# A minibinder against bacterial acyl carrier protein

The binder covered a largely helical surface of bacterial acyl carrier protein, where hydrophobic side chains and small polar residues lay among acidic groups. Structures and effects on binding alike were computed, not measured.

Target sequence: MIEARERIRTYIVENFLFGDDRGLDDSTSFLDSGIIDSTGILELIGFLEDSFALKVADDELVPENLDSIDCLVRFMALKKAP

Starting minibinder, 82 residues: SRAEEEHLRRRLPMREVYARHMRERFSSAEDYDALKDVIRKMEVLLDYFKRGGSQADRERYEDLLYNYKKAKEIAEELERMR

Backbone model:
């Protein structure tokens, strides 16, 4: 979970923000801020699926699960909880 | 280079930045299956935004549709490489 948070943040900063983390904190809405759009979120999900050997089901593809680093971390924790 | 990518980001709408990122990420025939999975997820999320009634949902739909069309073009190119 802590590892996932750091990997997500690093991936976003390096691949979508080009090293510039100004304006990004863990609660920042991707869609409302415009830092990452829906396409970027889906690419990030593909990265997470590959990196953590998980699958995001179609009914889980909703902004409540995906629209910030905090959302993603919580979602991934729920996927791993018994 | 990183400086070159930052310069391009400043001159392009964000949806074009993500379209370019997709072309870099899905650049060889072996990436085809991963791209098809992203396209399928785009279809799910397009349907989600289409059912939404807010102006924000309409804008998110249009931006994602733009990139969905770009992703399908990339997939056709990768398919032709086989």
């Amino acid at each position: 979970m802590i590892e996932a948070r750091e990997r997500i943040r690093t991936y976003i900063v390096e691949n979508f923000l080009f090293g510039d983390d100004r304006g990004l904190d863990d609660s920042t809405s991707f869609l409302d801020s415009g830092i990452i759009d829906s396409t970027g979120i889906l690419e990030l999900i593909g990265f997470l699926e590959d990196s953590f050997a998980l699958k995001v089901a179609d009914d889980e593809l909703v902004p409540e699960n995906l629209d910030s680093i905090d959302c993603l971390v919580r979602f991934m924790a729920l996927k791993k909880a018994p | 280079s990183r400086a070159e990518e930052e310069h391009l980001r400043r001159r392009l709408p964000m949806r074009e930045v993500y379209a370019r990122h997709m072309r870099e990420r899905f650049s060889s025939a072996e990436d085809y299956d991963a791209l098809k999975d992203v396209i399928r997820k785009m279809e799910v999320l397009l349907d989600y935004f289409k059912r939404g009634g807010s102006q924000a949902d309409r804008e998110r739909y249009e931006d994602l549709l733009y990139n969905y069309k770009k992703a399908k073009e990339i997939a056709e190119e990768l398919e032709r490489m086989r």

In the starting design, binder helix 3 lay across target L42 and L61. Helix 2 met target F16, T39 and E43, helix 4 reached target L31, D32, S38 and T39, and helix 1 rested against target F18.

## The contact at target S38

The F49Y variant was predicted to bind the target better, and it became the running best. On binder helix 3, F49 had only grazed target L31, S38 and P63, whereas tyrosine packed against S38 and formed a hydrogen bond with it. The gain probably came from keeping the ring while adding a hydroxyl that could pair with the serine.

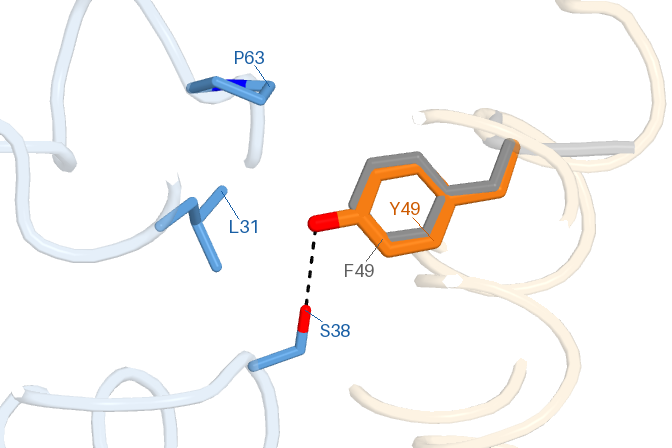
F49Y, with the old side chain in gray, the new one in orange, and target L31, S38 and P63 in blue. In every panel, a dashed line is a polar contact in that particular model; the text counts only contacts that most of the models share.

Modelling Y49S suggested far poorer binding than for the running best. Serine held no steady contact with the target, and some packing elsewhere was rearranged. A hydroxyl alone was apparently insufficient without the ring to carry it to target S38.

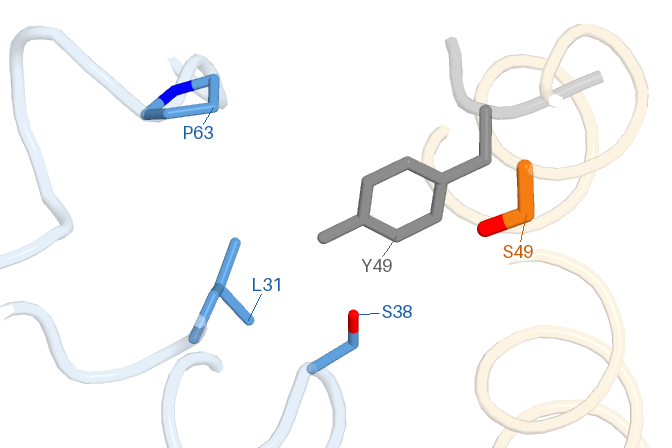
Y49S, shown with target L31, S38 and P63.

The prediction for Y49K was severely impaired binding. The variant could not be placed reliably on the target, so its contacts were unknown. A flexible, charged lysine may have been a poor replacement for the rigid ring and hydroxyl at target S38. Binder Y49 was retained.

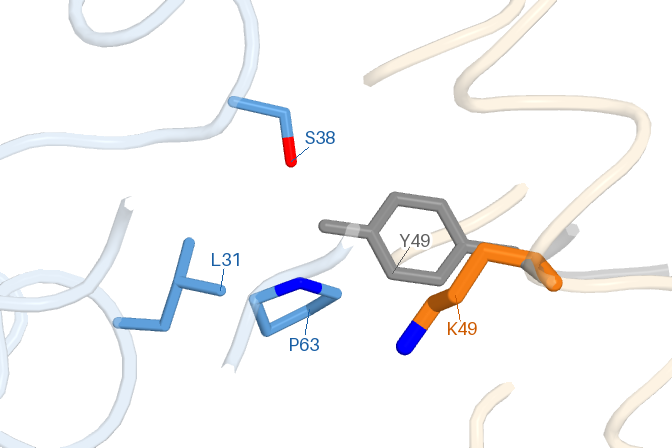
Y49K laid onto the earlier design's pose, with target L31, S38 and P63.

## Around target L42 and E43

When Y18R was introduced into the binder, binding was predicted to improve, and F49Y/Y18R became the running best. On helix 2, Y18 had packed against target F16, I36, D37, T39 and G40 and hydrogen-bonded to the backbone of I35. Arginine kept the F16 and T39 contacts and added packing and a salt bridge with target E43. Elsewhere, binder Y48 gained a hydrogen bond to target E64, while binder H21 and M22 lost some packing. The new charge pair plausibly outweighed the contacts given up.

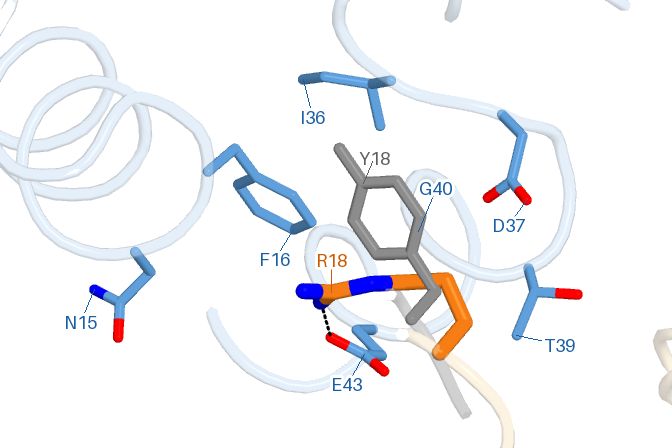
Y18R among target residues including F16, D37, T39 and E43.

The V38D substitution greatly worsened computed binding. At this helix 3 position, valine and aspartate both merely brushed target L42, so direct contacts did not explain the result. Binder Y49, however, lost its hydrogen bond to target S38, and binder R18 gained a salt bridge with target D37. A carboxylate in place of a hydrophobic group may have disturbed how the helices sat on the target.

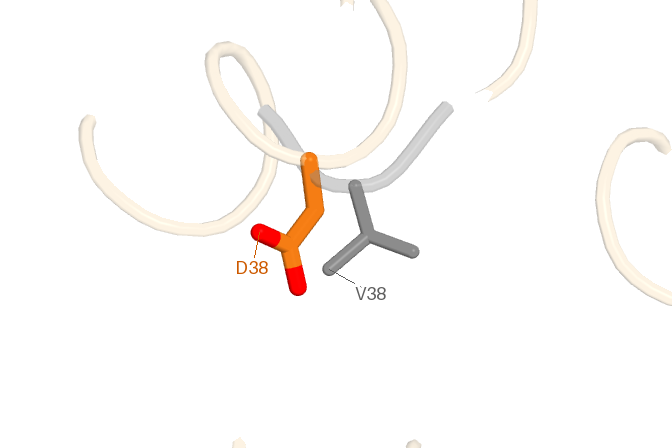
V38D, with no target residue close enough to be drawn.

## The target F18 loop and the acidic side chains

Modelling suggested that R2V left recognition of the target about the same, and it was not carried forward. In the running best, R2 on helix 1 only skimmed target F18 and G19, and valine made no lasting contact. There was probably little to lose here.

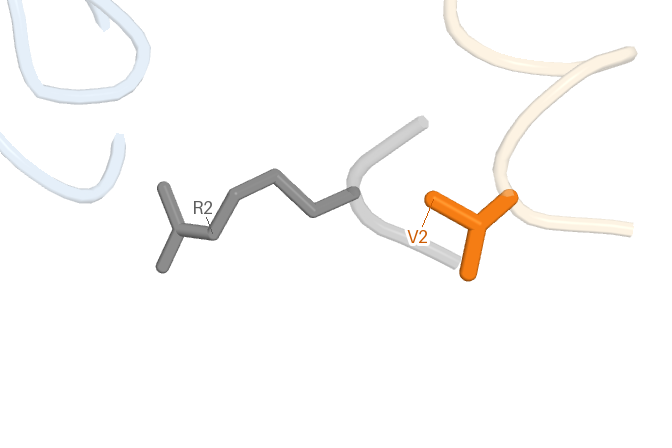
R2V, with the old binder laid onto the new pose and no target residue near enough to draw.

The K41Y variant was predicted to bind far worse. On helix 3, K41 had packed against target L42 and L61 and formed a salt bridge with target E49, despite lying near the like charge of target K55. The tyrosine variant had no dependable placement. Lysine seemed to suit this boundary by offering a hydrocarbon stem to the leucines and a positive tip to the glutamate, a combination that tyrosine lacks.

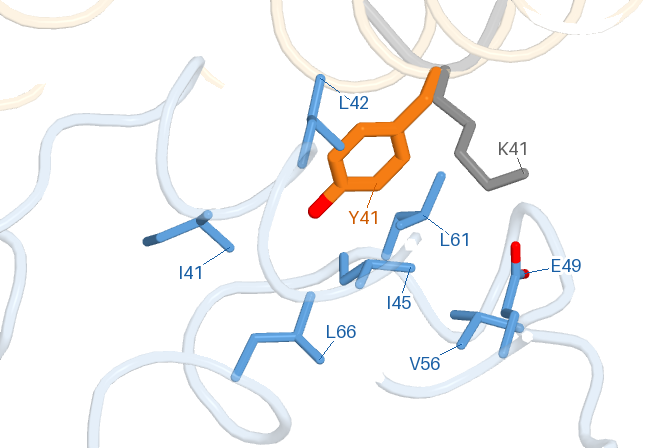
K41Y laid onto the earlier design's pose, with target residues including L42, I45, E49 and L61.

Assessment of R15D suggested much poorer predicted binding. On helix 2, R15 had lightly touched target D37, and aspartate made no stable contact. Nearby, binder R18 exchanged its salt bridge with target E43 for one with D37. Reversing a charge beside an acidic surface may have introduced repulsion and redirected the neighbouring arginine.

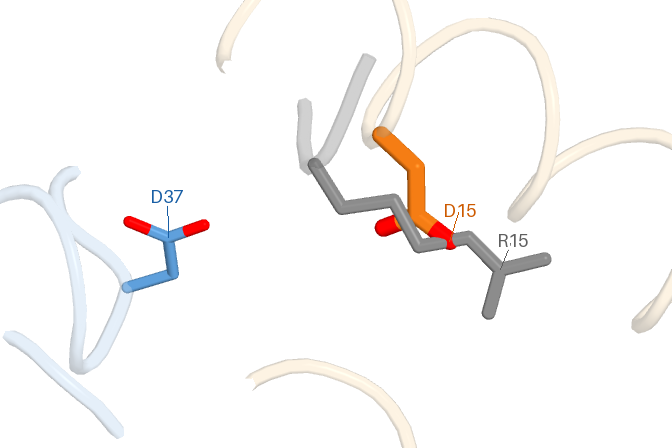
R15D, shown with target D37.

The prediction for E6S was essentially unaltered binding, and the running best stood. On helix 1, E6 had no persistent contact, whereas serine packed against target F18. So small a contact at the periphery presumably added little.

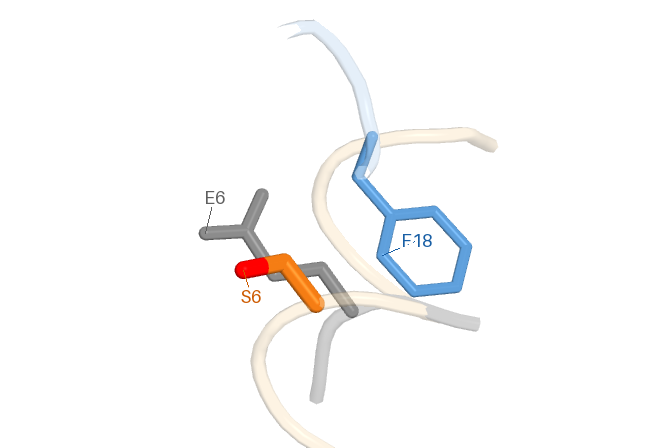
E6S, shown with target F18.

When R9I was introduced, binding was expected to stay about the same, and the substitution was not kept. Binder R9 had rested against target F18, while isoleucine found no steady partner. Together with E6S, this suggested that a single helix 1 contact with that ring could be gained or lost with little consequence.

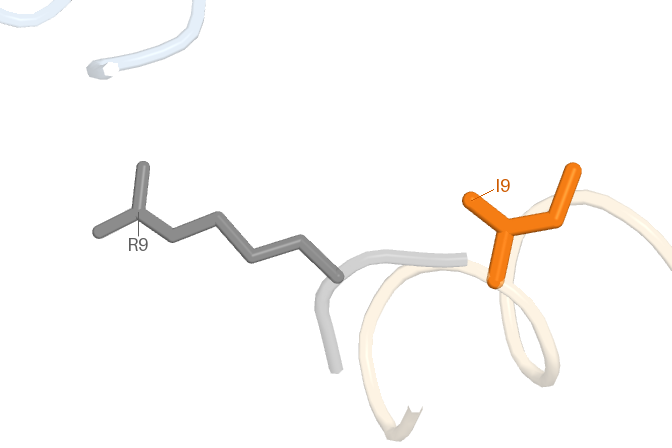
R9I, with the old binder laid onto the new pose and no target residue near enough to draw.

The R40Q substitution left computed binding largely alone and was not adopted. On helix 3, R40 had formed a salt bridge with target D58, which glutamine scarcely reached. The close approach of binder K41 to target K55 also disappeared. Either the bridge contributed little, or relief of that repulsion offset its loss.

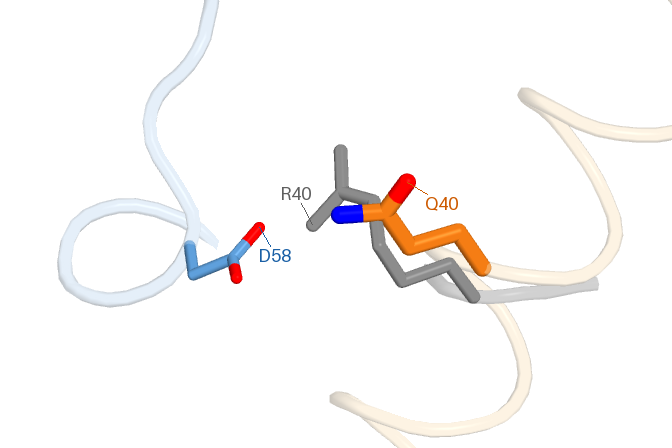
R40Q, shown with target D58.

## From target L31 to T39 and its surroundings

Modelling suggested that R60F strongly hindered recognition of the target. On helix 4, R60 had packed against target L31 and formed a salt bridge with target D32. Phenylalanine contacted target L31 and S38 but could not replace the charge pair. Hydrogen bonds from binder Y48, Y49 and N67 to target E64, S38 and T39, respectively, were also lost. The arginine may therefore have helped to align a wider polar network.

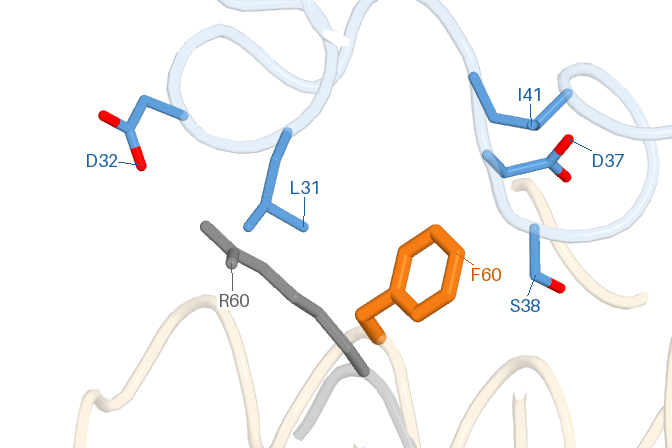
R60F, shown with target L31, D32, D37, S38 and I41.

The R18H variant was predicted to bind worse. Histidine preserved the packing against target F16 and T39 and hydrogen-bonded to target D37, but gave up the packing and salt bridge with target E43. Being shorter and mostly neutral, it supported the inference from Y18R that reach and positive charge mattered here.

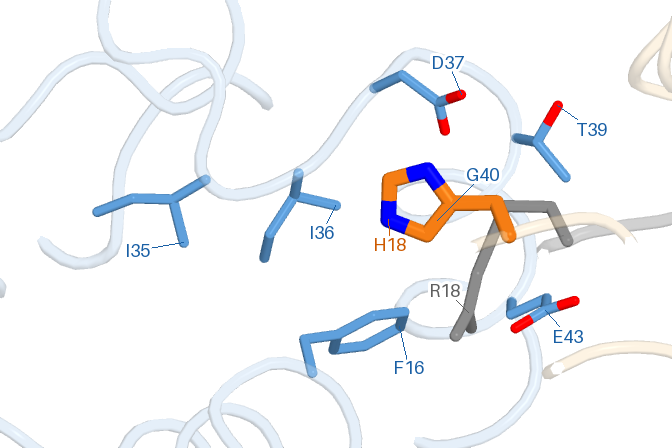
R18H among target residues including F16, D37, T39 and E43.

Assessment of P13E suggested little change in predicted binding, and proline stayed. Neither side chain at this binder loop position made steady contact with the target, which probably explained why the added negative charge was tolerated.

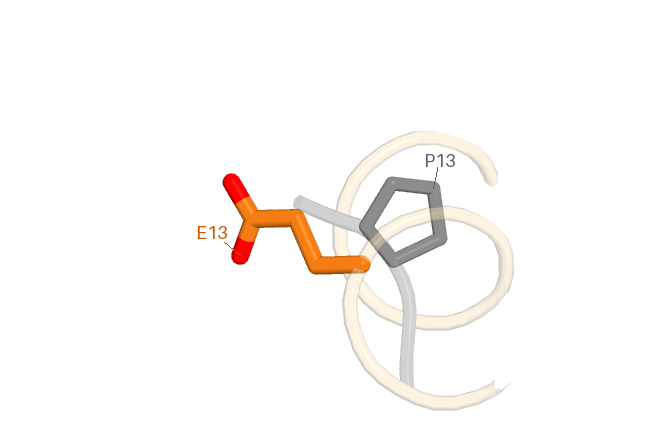
P13E, with no target residue close enough to be drawn.

The prediction for N67Q was impaired binding. On helix 4, N67 had both packed against and hydrogen-bonded to target T39, but glutamine kept only the packing. Binder R18 also traded its contacts with target F16 and T39 for D37 and the I35 backbone. The extra methylene likely put the amide out of position for the threonine.

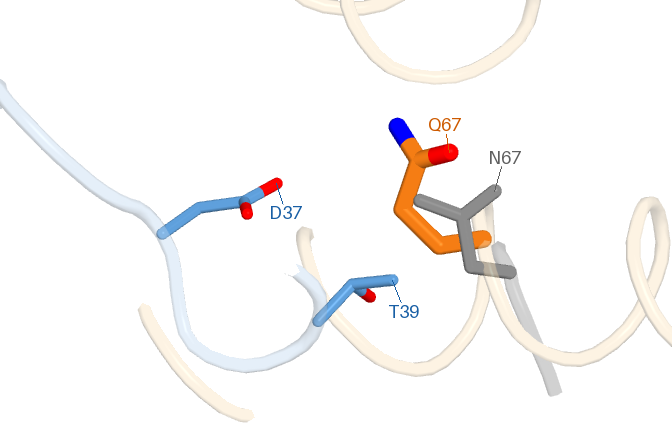
N67Q, shown with target D37 and T39.

When M22I was introduced, binding was predicted to weaken. On helix 2, methionine had made only glancing contact with target T39, and isoleucine just brushed target T39 and E43. These contacts did not explain the loss, although a branched side chain might have fitted less well within the binder.

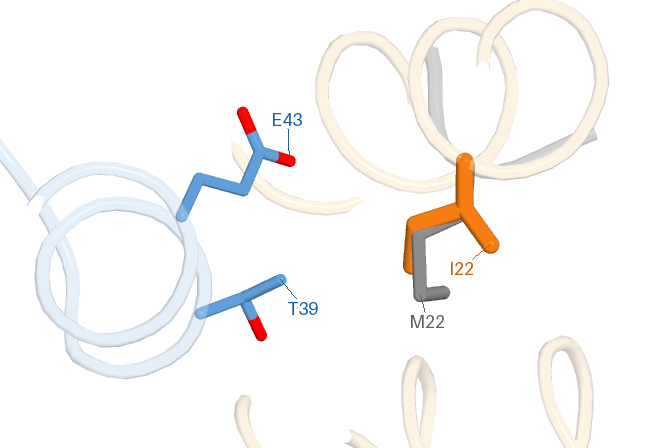
M22I, shown with target T39 and E43.

## The interface as a whole

The best design overall was F49Y/Y18R. It was predicted to bind far better than the starting design, and its interface was modelled with confidence.

Final sequence: SRAEEEHLRRRLPMREVRARHMRERFSSAEDYDALKDVIRKMEVLLDYYKRGGSQADRERYEDLLYNYKKAKEIAEELERMR

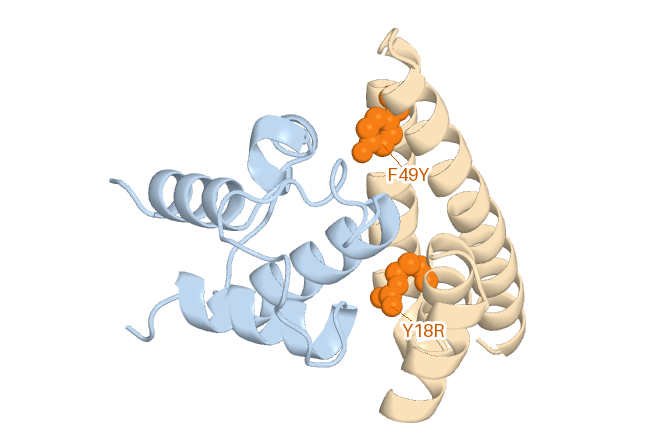
The final complex, with the target in pale blue, the binder in pale orange, and the side chains changed by F49Y/Y18R as orange spheres.

The predictions favored a hydrophobic centre bordered by well-placed polar groups. Binder M42, V44, L45 and Y48 covered the patch formed by target L42 and L61 to P63, although these positions were never varied. Target S38 was best served by a ring bearing a hydroxyl at binder position 49, and target T39 by the short amide of binder N67. Long, positive side chains that both packed and paired were preferred at binder positions 18, 41 and 60, facing target E43, E49 and D32, respectively.

Binder positions 2, 6, 9, 13 and 40 tolerated the substitutions tried. The predictions argued against aspartate at binder positions 15 and 38 and isoleucine at 22, even though these sites hardly touched the target. They also disfavored serine or lysine in place of binder Y49, a longer amide in place of N67, and neutral rings in place of R18, K41 or R60.